# Side-chain chemistry at an antibody interface with urease subunit gamma

An antibody at this site must cover exposed hydrophobic side chains while accommodating the carboxylates beside them, which are costly to bury without a polar partner. The target is urease subunit gamma from Prochlorococcus marinus, and the binder is an antibody Fv. All structures and binding outcomes here are computational predictions, not measurements.

Target sequence: MHLSPQEKDKLLIFSAALLAERRLSRGLKLNYPETIAFLSFQVLEGARDGKSVSQLMSEGTTWLSKSQVMEGIPEMVDEVQIEAVFPDGTKLVTIHNPIN

Starting Fv: VH: QVQLVQSGAEVKKPGASVKVSCKASGYTFTKAFIHWVRQAPGQGLEWVGWINPKRGRAFYAQKFRGRVTMTRDTSISTAYMELSRLRSDDTAVYYCARLGKGSFLFRTGLDPWGRGTLVTVSS VL: QAVLTQPPSVSGAPGQRVTISCTGSSSNDDFTSYIHWYQQLPGTAPKLLIYEDDKRPSGVPDRFSGSKSGTSASLAITGLQAEDEADYYCQSMDNNKLSWVFGGGTQLTVL

Modelled complex:
């Protein structure tokens, strides 16, 4: 299978997000790449589900709590940006202060 | 061009404090973390901590918690590191460095670095 | 805190190839951990040489290359030149503790 750099990045997001979901279900706290991947994946899935950019930006602040991530993660992850495909084109989604 | 300009060398006695400055230029100061790394004479690099200049929040290596404070002044694009209760083994060159933009899942390396600030602690 | 182990010194003659190893502690939780490399010429600040295991910043010659396999990373320098005489540090981020960890450094001598 030949993958573009963008397709490889999306597979990395998906794989890391699956690991993050499994770790959350085990009661483990997410580390840095797991947190980024989990939040980014929720954006990508929300875009495919037909949610708007504004809807994802609002909802994205509710997907993880401080108790679900390791110490320092809320301070380090002060935003998450990901390009997602919407019916009217590719748009950048930015989740500000996603972990409260 | 991106530059980090650090304050000059300092000589301190044990028990004192030192505050080192790091002035950033050539990029939007609030969009990149500033790290502090020290190097004792003839020794390797040792990470001290980072500050997020956007919100002024910092995170310190466990060895330095309780003795180090990192702050910034966004109006002059300057980060600061203050180390208190100095000991002779705190003698080192203290570098500031900017966290580079990496791949989206990971933070990347430190680029650029300041020239360093020599802090000498002697009785 | 994780440990990155480097040989204290390596040497080579001009024109030769040298490698500098960086070995990390194995981690069950580390699904990815990038290694970065810094060059520190005598009396100067470190300079980013390789980032994200194998990428070169603009201005770094292609005779410098990085690789990683498992918990072991390597910096290779081909066509060794006298100006390459420096200290070299590997560095990683501990993704669980959000700490930056440096190797002990490797002194390269060009004979």
């Amino acid at each position: 299978m030949h993958l573009s750099p963008q397709e490889k990045d999306k597979l990395l997001i998906f794989s890391a997000a699956l690991l993050a979901e499994r770790r959350l279900s085990r009661g483990l706290k997410l580390n840095y790449p797991e947190t980024i991947a989990f939040l980014s994946f929720q954006v990508l899935e929300g875009a495919r589900d037909g949610k708007s950019v504004s809807q994802l930006m609002s909802e994205g602040t509710t997907w993880l709590s401080k108790s679900q991530v390791m110490e320092g993660i809320p301070e380090m992850v002060d935003e998450v940006q990901i390009e997602a495909v919407f019916p009217d084109g590719t748009k950048l989604v930015t989740i500000h202060n996603p972990i409260n | 061009q991106v530059q980090l300009v650090q304050s000059g060398a300092e000589v301190k006695k044990p028990g004192a404090s030192v505050k080192v400055s790091c002035k950033a230029s050539g990029y939007t100061f609030t969009k990149a973390f500033i790290h502090w790394v020290r190097q004792a004479p003839g020794q390797g690099l040792e990470w001290v901590g980072w500050i997020n200049p956007k919100r002024g929040r910092a995170f310190y290596a466990q060895k330095f918690r309780g003795r180090v404070t990192m702050t910034r002044d966004t109006s002059i694009s300057t980060a600061y590191m203050e180390l208190s209760r100095l000991r002779s083994d705190d003698t080192a060159v203290y570098y500031c460095a900017r966290l580079g933009k990496g791949s989206f899942l990971f933070r990347t390396g430190l680029d650029p670095w300041g020239r360093g600030t020599l802090v000498t602690v002697s009785s | 805190q994780a440990v990155l182990t480097q040989p204290p010194s390596v040497s080579g003659a001009p024109g030769q190839r040298v490698t500098i190893s960086c070995t990390g502690s194995s981690s069950n939780d580390d699904f990815t951990s990038y290694i970065h490399w810094y060059q520190q010429l005598p009396g100067t600040a470190p300079k980013l040489l390789i980032y994200e295991d194998d990428k070169r910043p603009s201005g770094v010659p292609d005779r410098f290359s990085g690789s990683k396999s498992g918990t072991s990373a390597s910096l290779a320098i081909t066509g060794l030149q006298a100006e390459d005489e420096a200290d070299y540090y590997c560095q990683s981020m501990d993704n669980n503790k959000l700490s930056w960890v440096f190797g002990g450094g490797t002194q390269l001598t060009v004979l």

Numbering is sequential along each chain. In the starting model, both antibody chains converge on target Y32 and M76, while the heavy chain also meets the acidic target residues E71, E75 and D78.

## Trial 1. Heavy-chain L105D and R107H

In CDR-H3, L105 rests against target I36 and A37, while R107 hydrogen-bonds to target Y32 and contacts M76. With L105D and R107H, predicted affinity is roughly maintained, and the starting design remains the running best.

D105 only grazes target Y32, and H107 lies against that ring without the hydrogen bond. A new salt bridge from heavy-chain K54 to target D78 may help offset the lost packing.

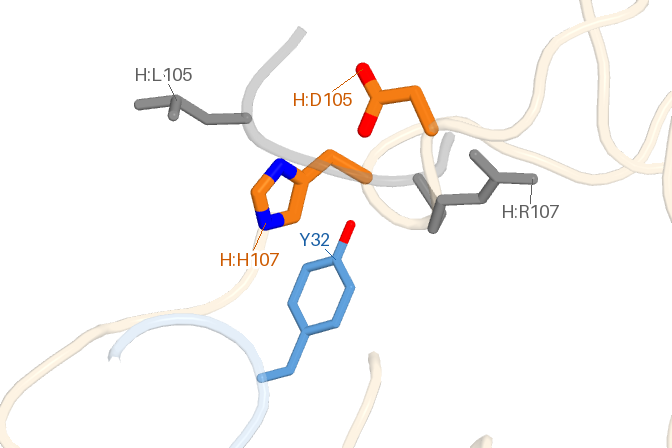
Heavy-chain L105D and R107H near target Y32, with the old binder laid onto the new pose, old side chains in gray, new ones in orange and target residues in blue. Dashes in these pictures mark polar contacts in a single prediction; the description keeps to bonds found in a majority of the models.

## Trial 2. Heavy-chain N52K and light-chain N96D

N52 in CDR-H2 hydrogen-bonds to target D78 and the E75 backbone; N96 in CDR-L3 hydrogen-bonds to target N31 and touches M70. With N52K and N96D, the modelled hold on the target loosens, and neither is kept.

The complex cannot be placed reliably, so its contacts are unknown. A long lysine may fit poorly where a compact amide makes hydrogen bonds, but the substitutions are not separated.

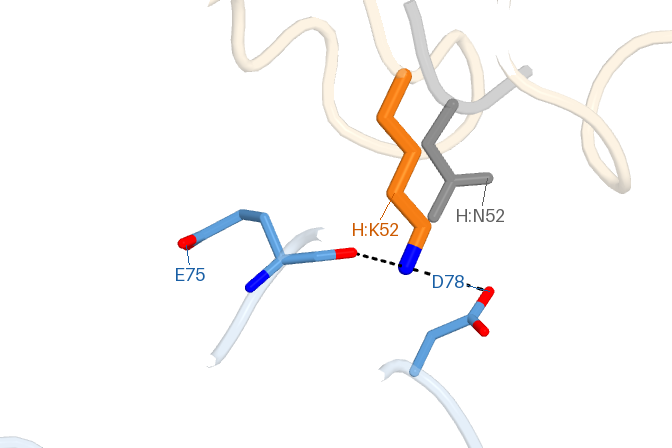
Heavy-chain N52K with target E75 and D78.

## Trial 3. Light-chain N95Y

N95 in CDR-L3 contacts target P33 and shares a backbone-to-backbone hydrogen bond with target Y32. N95Y is expected to strengthen the complex and enters the running best.

Y95 keeps both interactions. An aromatic face plausibly covers proline better than a small amide does, even though light-chain D30 now approaches the like-charged target E34.

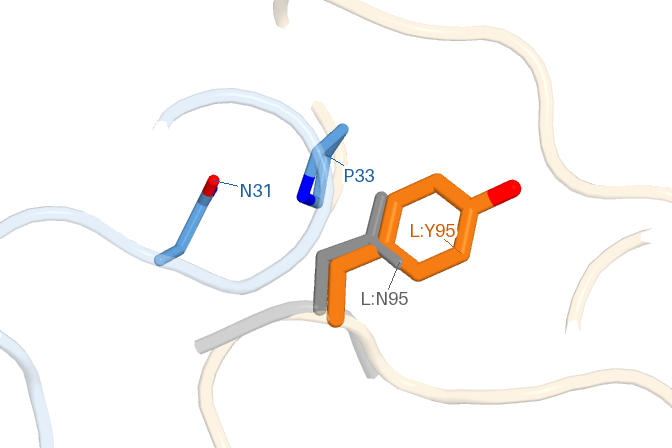
Light-chain N95Y with target N31 and P33.

## Trial 4. Heavy-chain R55K, R57K and K101R, and light-chain L98N

In CDR-H2, R55 hydrogen-bonds to target N97, and R57 forms a salt bridge with target E75 close to target K66. K101 in CDR-H3 has no stable contact, while L98 in CDR-L3 lies against target Y32, G72, I73 and M76. Computed affinity following these substitutions turns out higher, and all are carried forward.

K55 pairs with target D78, touches E75 and hydrogen-bonds to the P74 backbone. K57 still touches target E75 without the salt bridge, and R101 has no lasting partner. N98 trades hydrophobic packing for a hydrogen bond to the target E71 backbone. The new polar contacts may outweigh the losses, which include hydrogen bonds from light-chain Y95 and N96, but no single substitution can be credited.

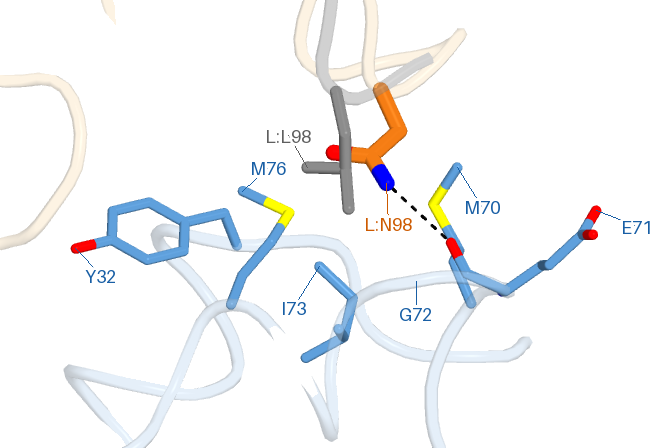
Light-chain L98N with target Y32, E71, G72, I73 and M76.

## Trial 5. Heavy-chain K55R and light-chain N96D, K97L and N98L

K55 engages target P74, E75 and D78. In CDR-L3, N96 brushes target N31 and M70, K97 brushes target M70, and N98 bonds to the target E71 backbone. With these four substitutions, predicted affinity worsens, and the running best stands.

R55 returns to target N97, and L98 to target Y32, G72 and I73. D96 bonds to target N31 and touches M70, while L97 makes no persistent contact. Together with trial 4, this suggests that K55, N98 or both are useful, although the other substitutions may contribute.

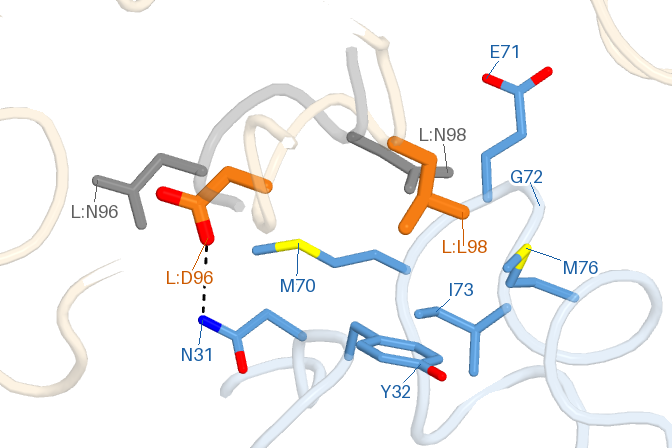
Light-chain N98L and N96D with target N31, Y32, M70 and E71.

## Trial 6. Heavy-chain F106V

F106 in CDR-H3 has no consistent contact with the target. With F106V, the predicted hold tightens, and the variant becomes the running best.

V106 only skims target Y32, but heavy-chain W50 gains contact with target G72, and light-chain Y95 with target N31. Removing the bulky ring may let the surrounding loops settle closer.

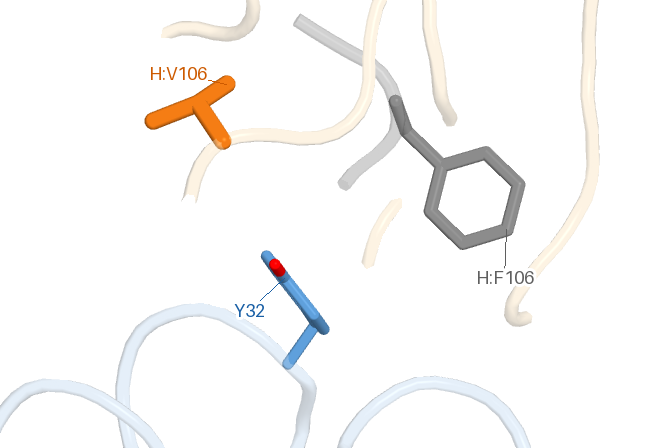
Heavy-chain F106V near target Y32, with the old binder laid onto the new pose.

## Trial 7. Heavy-chain S103I and V106L

In CDR-H3, S103 lacks a stable partner and V106 scarcely reaches target Y32. S103I and V106L are expected to strengthen the complex, and both are retained.

I103 lies against target E79 and Q81, while L106 and heavy-chain L105 pack against target Y32, though L105 loses a backbone hydrogen bond to it. Heavy-chain R101 also gains a salt bridge with target D78. The larger aliphatic groups probably fill open space and reseat the loop; their separate shares are unknown.

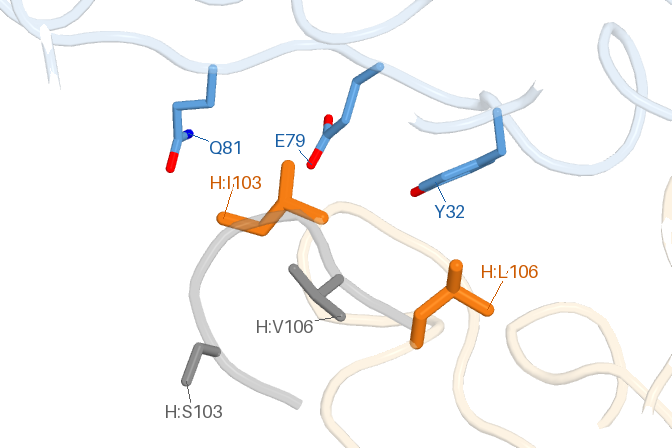
Heavy-chain S103I and V106L with target Y32, E79 and Q81, the old binder laid onto the new pose.

## Trial 8. Heavy-chain A58P and light-chain D30G

A58 in CDR-H2 makes no lasting contact, whereas D30 in CDR-L1 touches target L19 and pairs with target R23. Predicted affinity following A58P and D30G is essentially unchanged, so neither is adopted.

Neither new residue engages the target. Light-chain D29 takes over the salt bridge to target R23, which may explain the tolerance, although it also nears target E34.

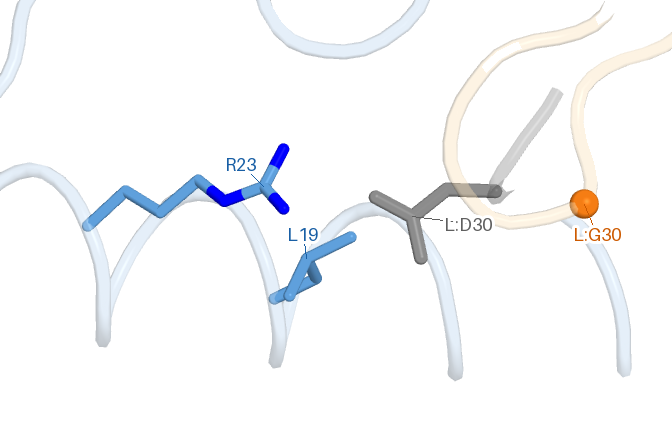
Light-chain D30G with target L19 and R23.

## Trial 9. Heavy-chain R101K

R101 in CDR-H3 forms a salt bridge with target D78. With R101K, computed affinity falls, and arginine stays.

K101 makes no stable contact, and new interactions of heavy-chain N52 and K55 with target D78 do not make up the difference. Charge alone appears insufficient here: the longer reach and broad guanidinium group of arginine probably suit this carboxylate better.

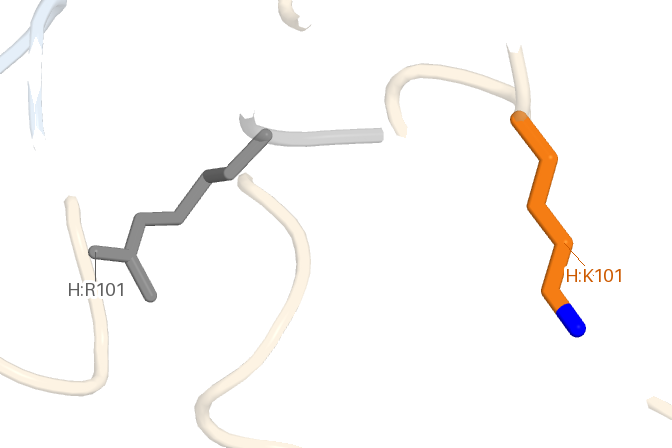
Heavy-chain R101K, with the old binder laid onto the new pose and no target residue near enough to draw.

## Trial 10. Light-chain D30Y and D54N

D30 contacts target L19 and R23, while D54 in CDR-L2 has no regular partner. With D30Y and D54N, the modelled hold tightens, and both join the running best.

Y30 loses the salt bridge and only brushes target L19, and N54 remains unengaged, so the contacts do not explain the gain. Less negative charge facing an acidic surface is one possibility.

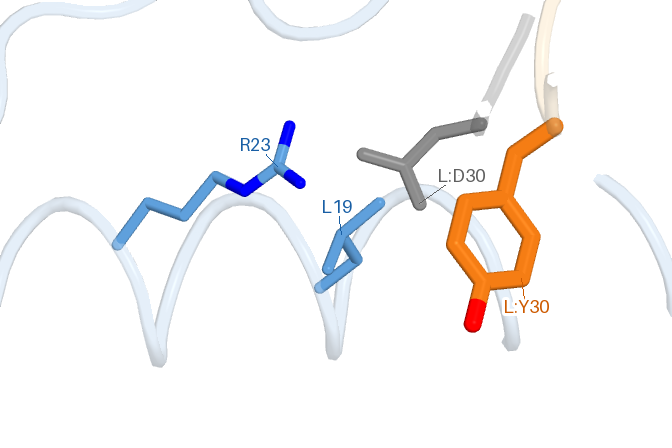
Light-chain D30Y with target L19 and R23.

## Trial 11. Heavy-chain F59N and light-chain F31S, Y95I and N98Y

F59 in CDR-H2 covers target E71 and G72, and F31 in CDR-L1 covers target A16, L19, P33 and E34. Y95 rests on target N31 and P33, and N98 bonds to the target E71 backbone. The four substitutions are expected to weaken the complex greatly and are discarded.

No dependable binding geometry emerges. Removing three aromatic faces while putting a bulky ring in place of a small amide plausibly spoils the fit, but the damage cannot be apportioned.

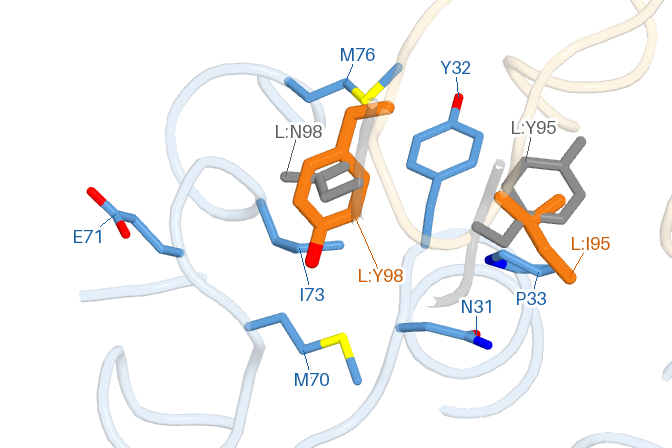
Light-chain N98Y and Y95I with target N31, Y32, P33 and E71.

## Trial 12. Heavy-chain L106M

L106 in CDR-H3 sits against target Y32. Computed affinity following L106M turns out about the same, and leucine is kept.

M106 contacts the same ring, and light-chain N98 gains contact with target M76. Either medium-sized hydrophobic side chain seems adequate.

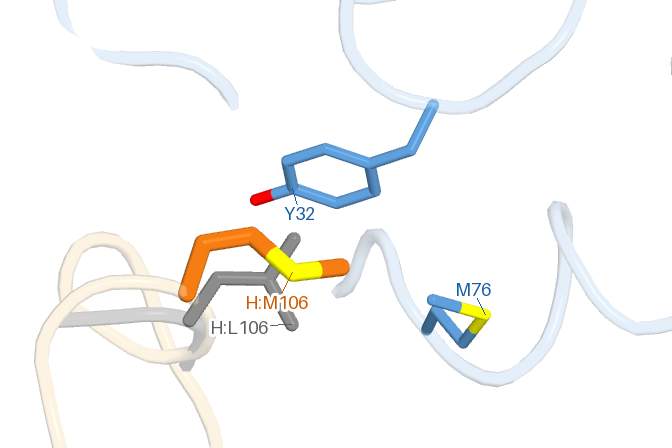
Heavy-chain L106M with target Y32 and M76.

## Trial 13. Heavy-chain F33L and light-chain W100P

F33 in CDR-H1 contacts target E75 and M76, and W100 in CDR-L3 meets the same methionine. With F33L and W100P, predicted affinity worsens sharply, and the running best stands.

L33 hardly reaches the former partners of F33, and P100 makes no stable contact. The likely cause is loss of the aromatic enclosure around target M76, although proline may also distort its loop.

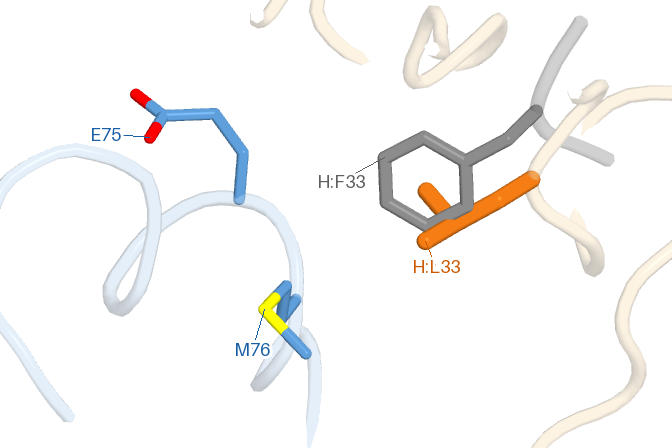
Heavy-chain F33L with target E75 and M76.

## Trial 14. Heavy-chain R101S and light-chain N28Y

R101 lies against target D78 in a salt bridge, while N28 in CDR-L1 has no persistent contact. With R101S and N28Y, the predicted hold loosens, and neither is retained.

S101 only grazes target D78, and Y28 finds no partner. Heavy-chain K55 again pairs with target D78 without rescuing the design. Agreement with trial 9 points to the lost arginine as the likelier cause.

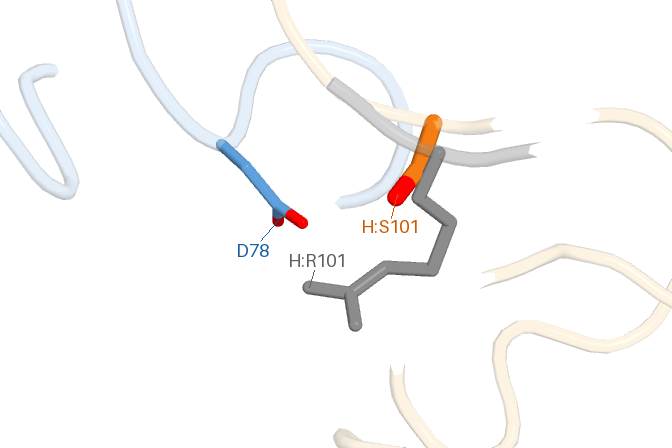
Heavy-chain R101S with target D78.

## Trial 15. Light-chain F31D

F31 in CDR-L1 spans target A16, L19, P33 and E34. F31D is expected to weaken the complex, so phenylalanine stays.

D31 has no lasting contact. A short carboxylate presumably cannot cover this largely nonpolar patch and may be repelled by target E34.

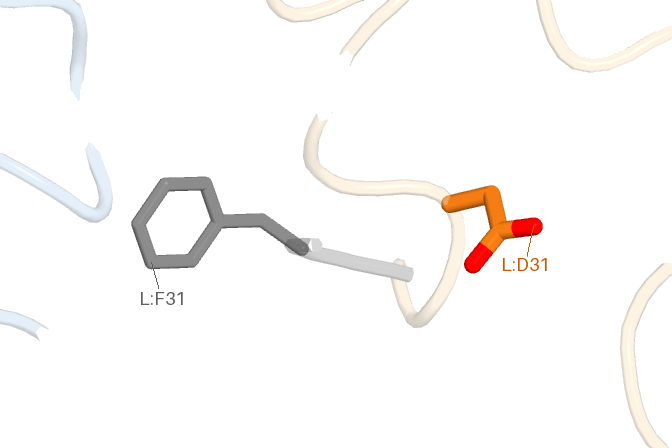
Light-chain F31D, with the old binder laid onto the new pose and no target residue near enough to draw.

## The best design and what the predictions favor

The best design is that of trial 10, which has a confidently modelled interface and is predicted to bind far better than the start. It carries heavy-chain R55K, R57K, K101R, S103I and F106L, and light-chain D30Y, D54N, N95Y and L98N.

Final Fv: VH: QVQLVQSGAEVKKPGASVKVSCKASGYTFTKAFIHWVRQAPGQGLEWVGWINPKKGKAFYAQKFRGRVTMTRDTSISTAYMELSRLRSDDTAVYYCARLGRGIFLLRTGLDPWGRGTLVTVSS VL: QAVLTQPPSVSGAPGQRVTISCTGSSSNDYFTSYIHWYQQLPGTAPKLLIYEDNKRPSGVPDRFSGSKSGTSASLAITGLQAEDEADYYCQSMDYNKNSWVFGGGTQLTVL

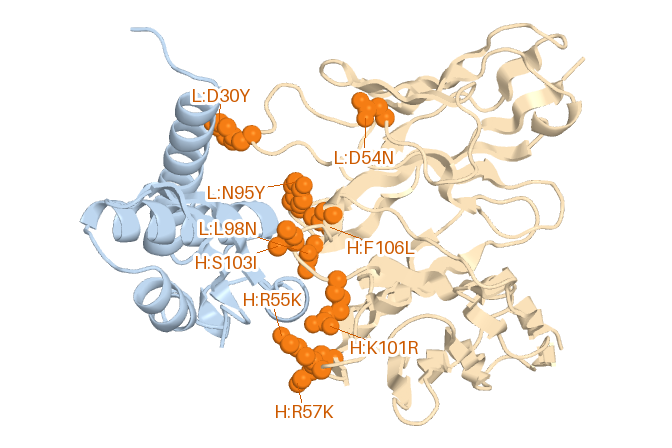
The whole final complex, with the target in pale blue, the binder in pale orange and side chains that differ from the start as orange spheres.

The predictions favor aromatic cover for the nonpolar surface: heavy-chain F33 and W50 and light-chain W100 around target M76, and light-chain F31 and Y95 around target P33. Beside target Y32, heavy-chain position 106 appears to suit leucine or methionine better than phenylalanine. Heavy-chain I103 extends the packing to target E79 and Q81.

Along the acidic stretch, they favor well-placed cations and hydrogen-bond donors, most clearly heavy-chain R101 at target D78. Heavy-chain R65 pairs with target E71, while heavy-chain N52 and K55 and light-chain N98 bond to the target backbone, though these roles are not tested singly. The models disfavor stripping the contacting aromatic rings, placing a carboxylate at light-chain position 31, and replacing heavy-chain R101 once it reaches target D78, even with lysine.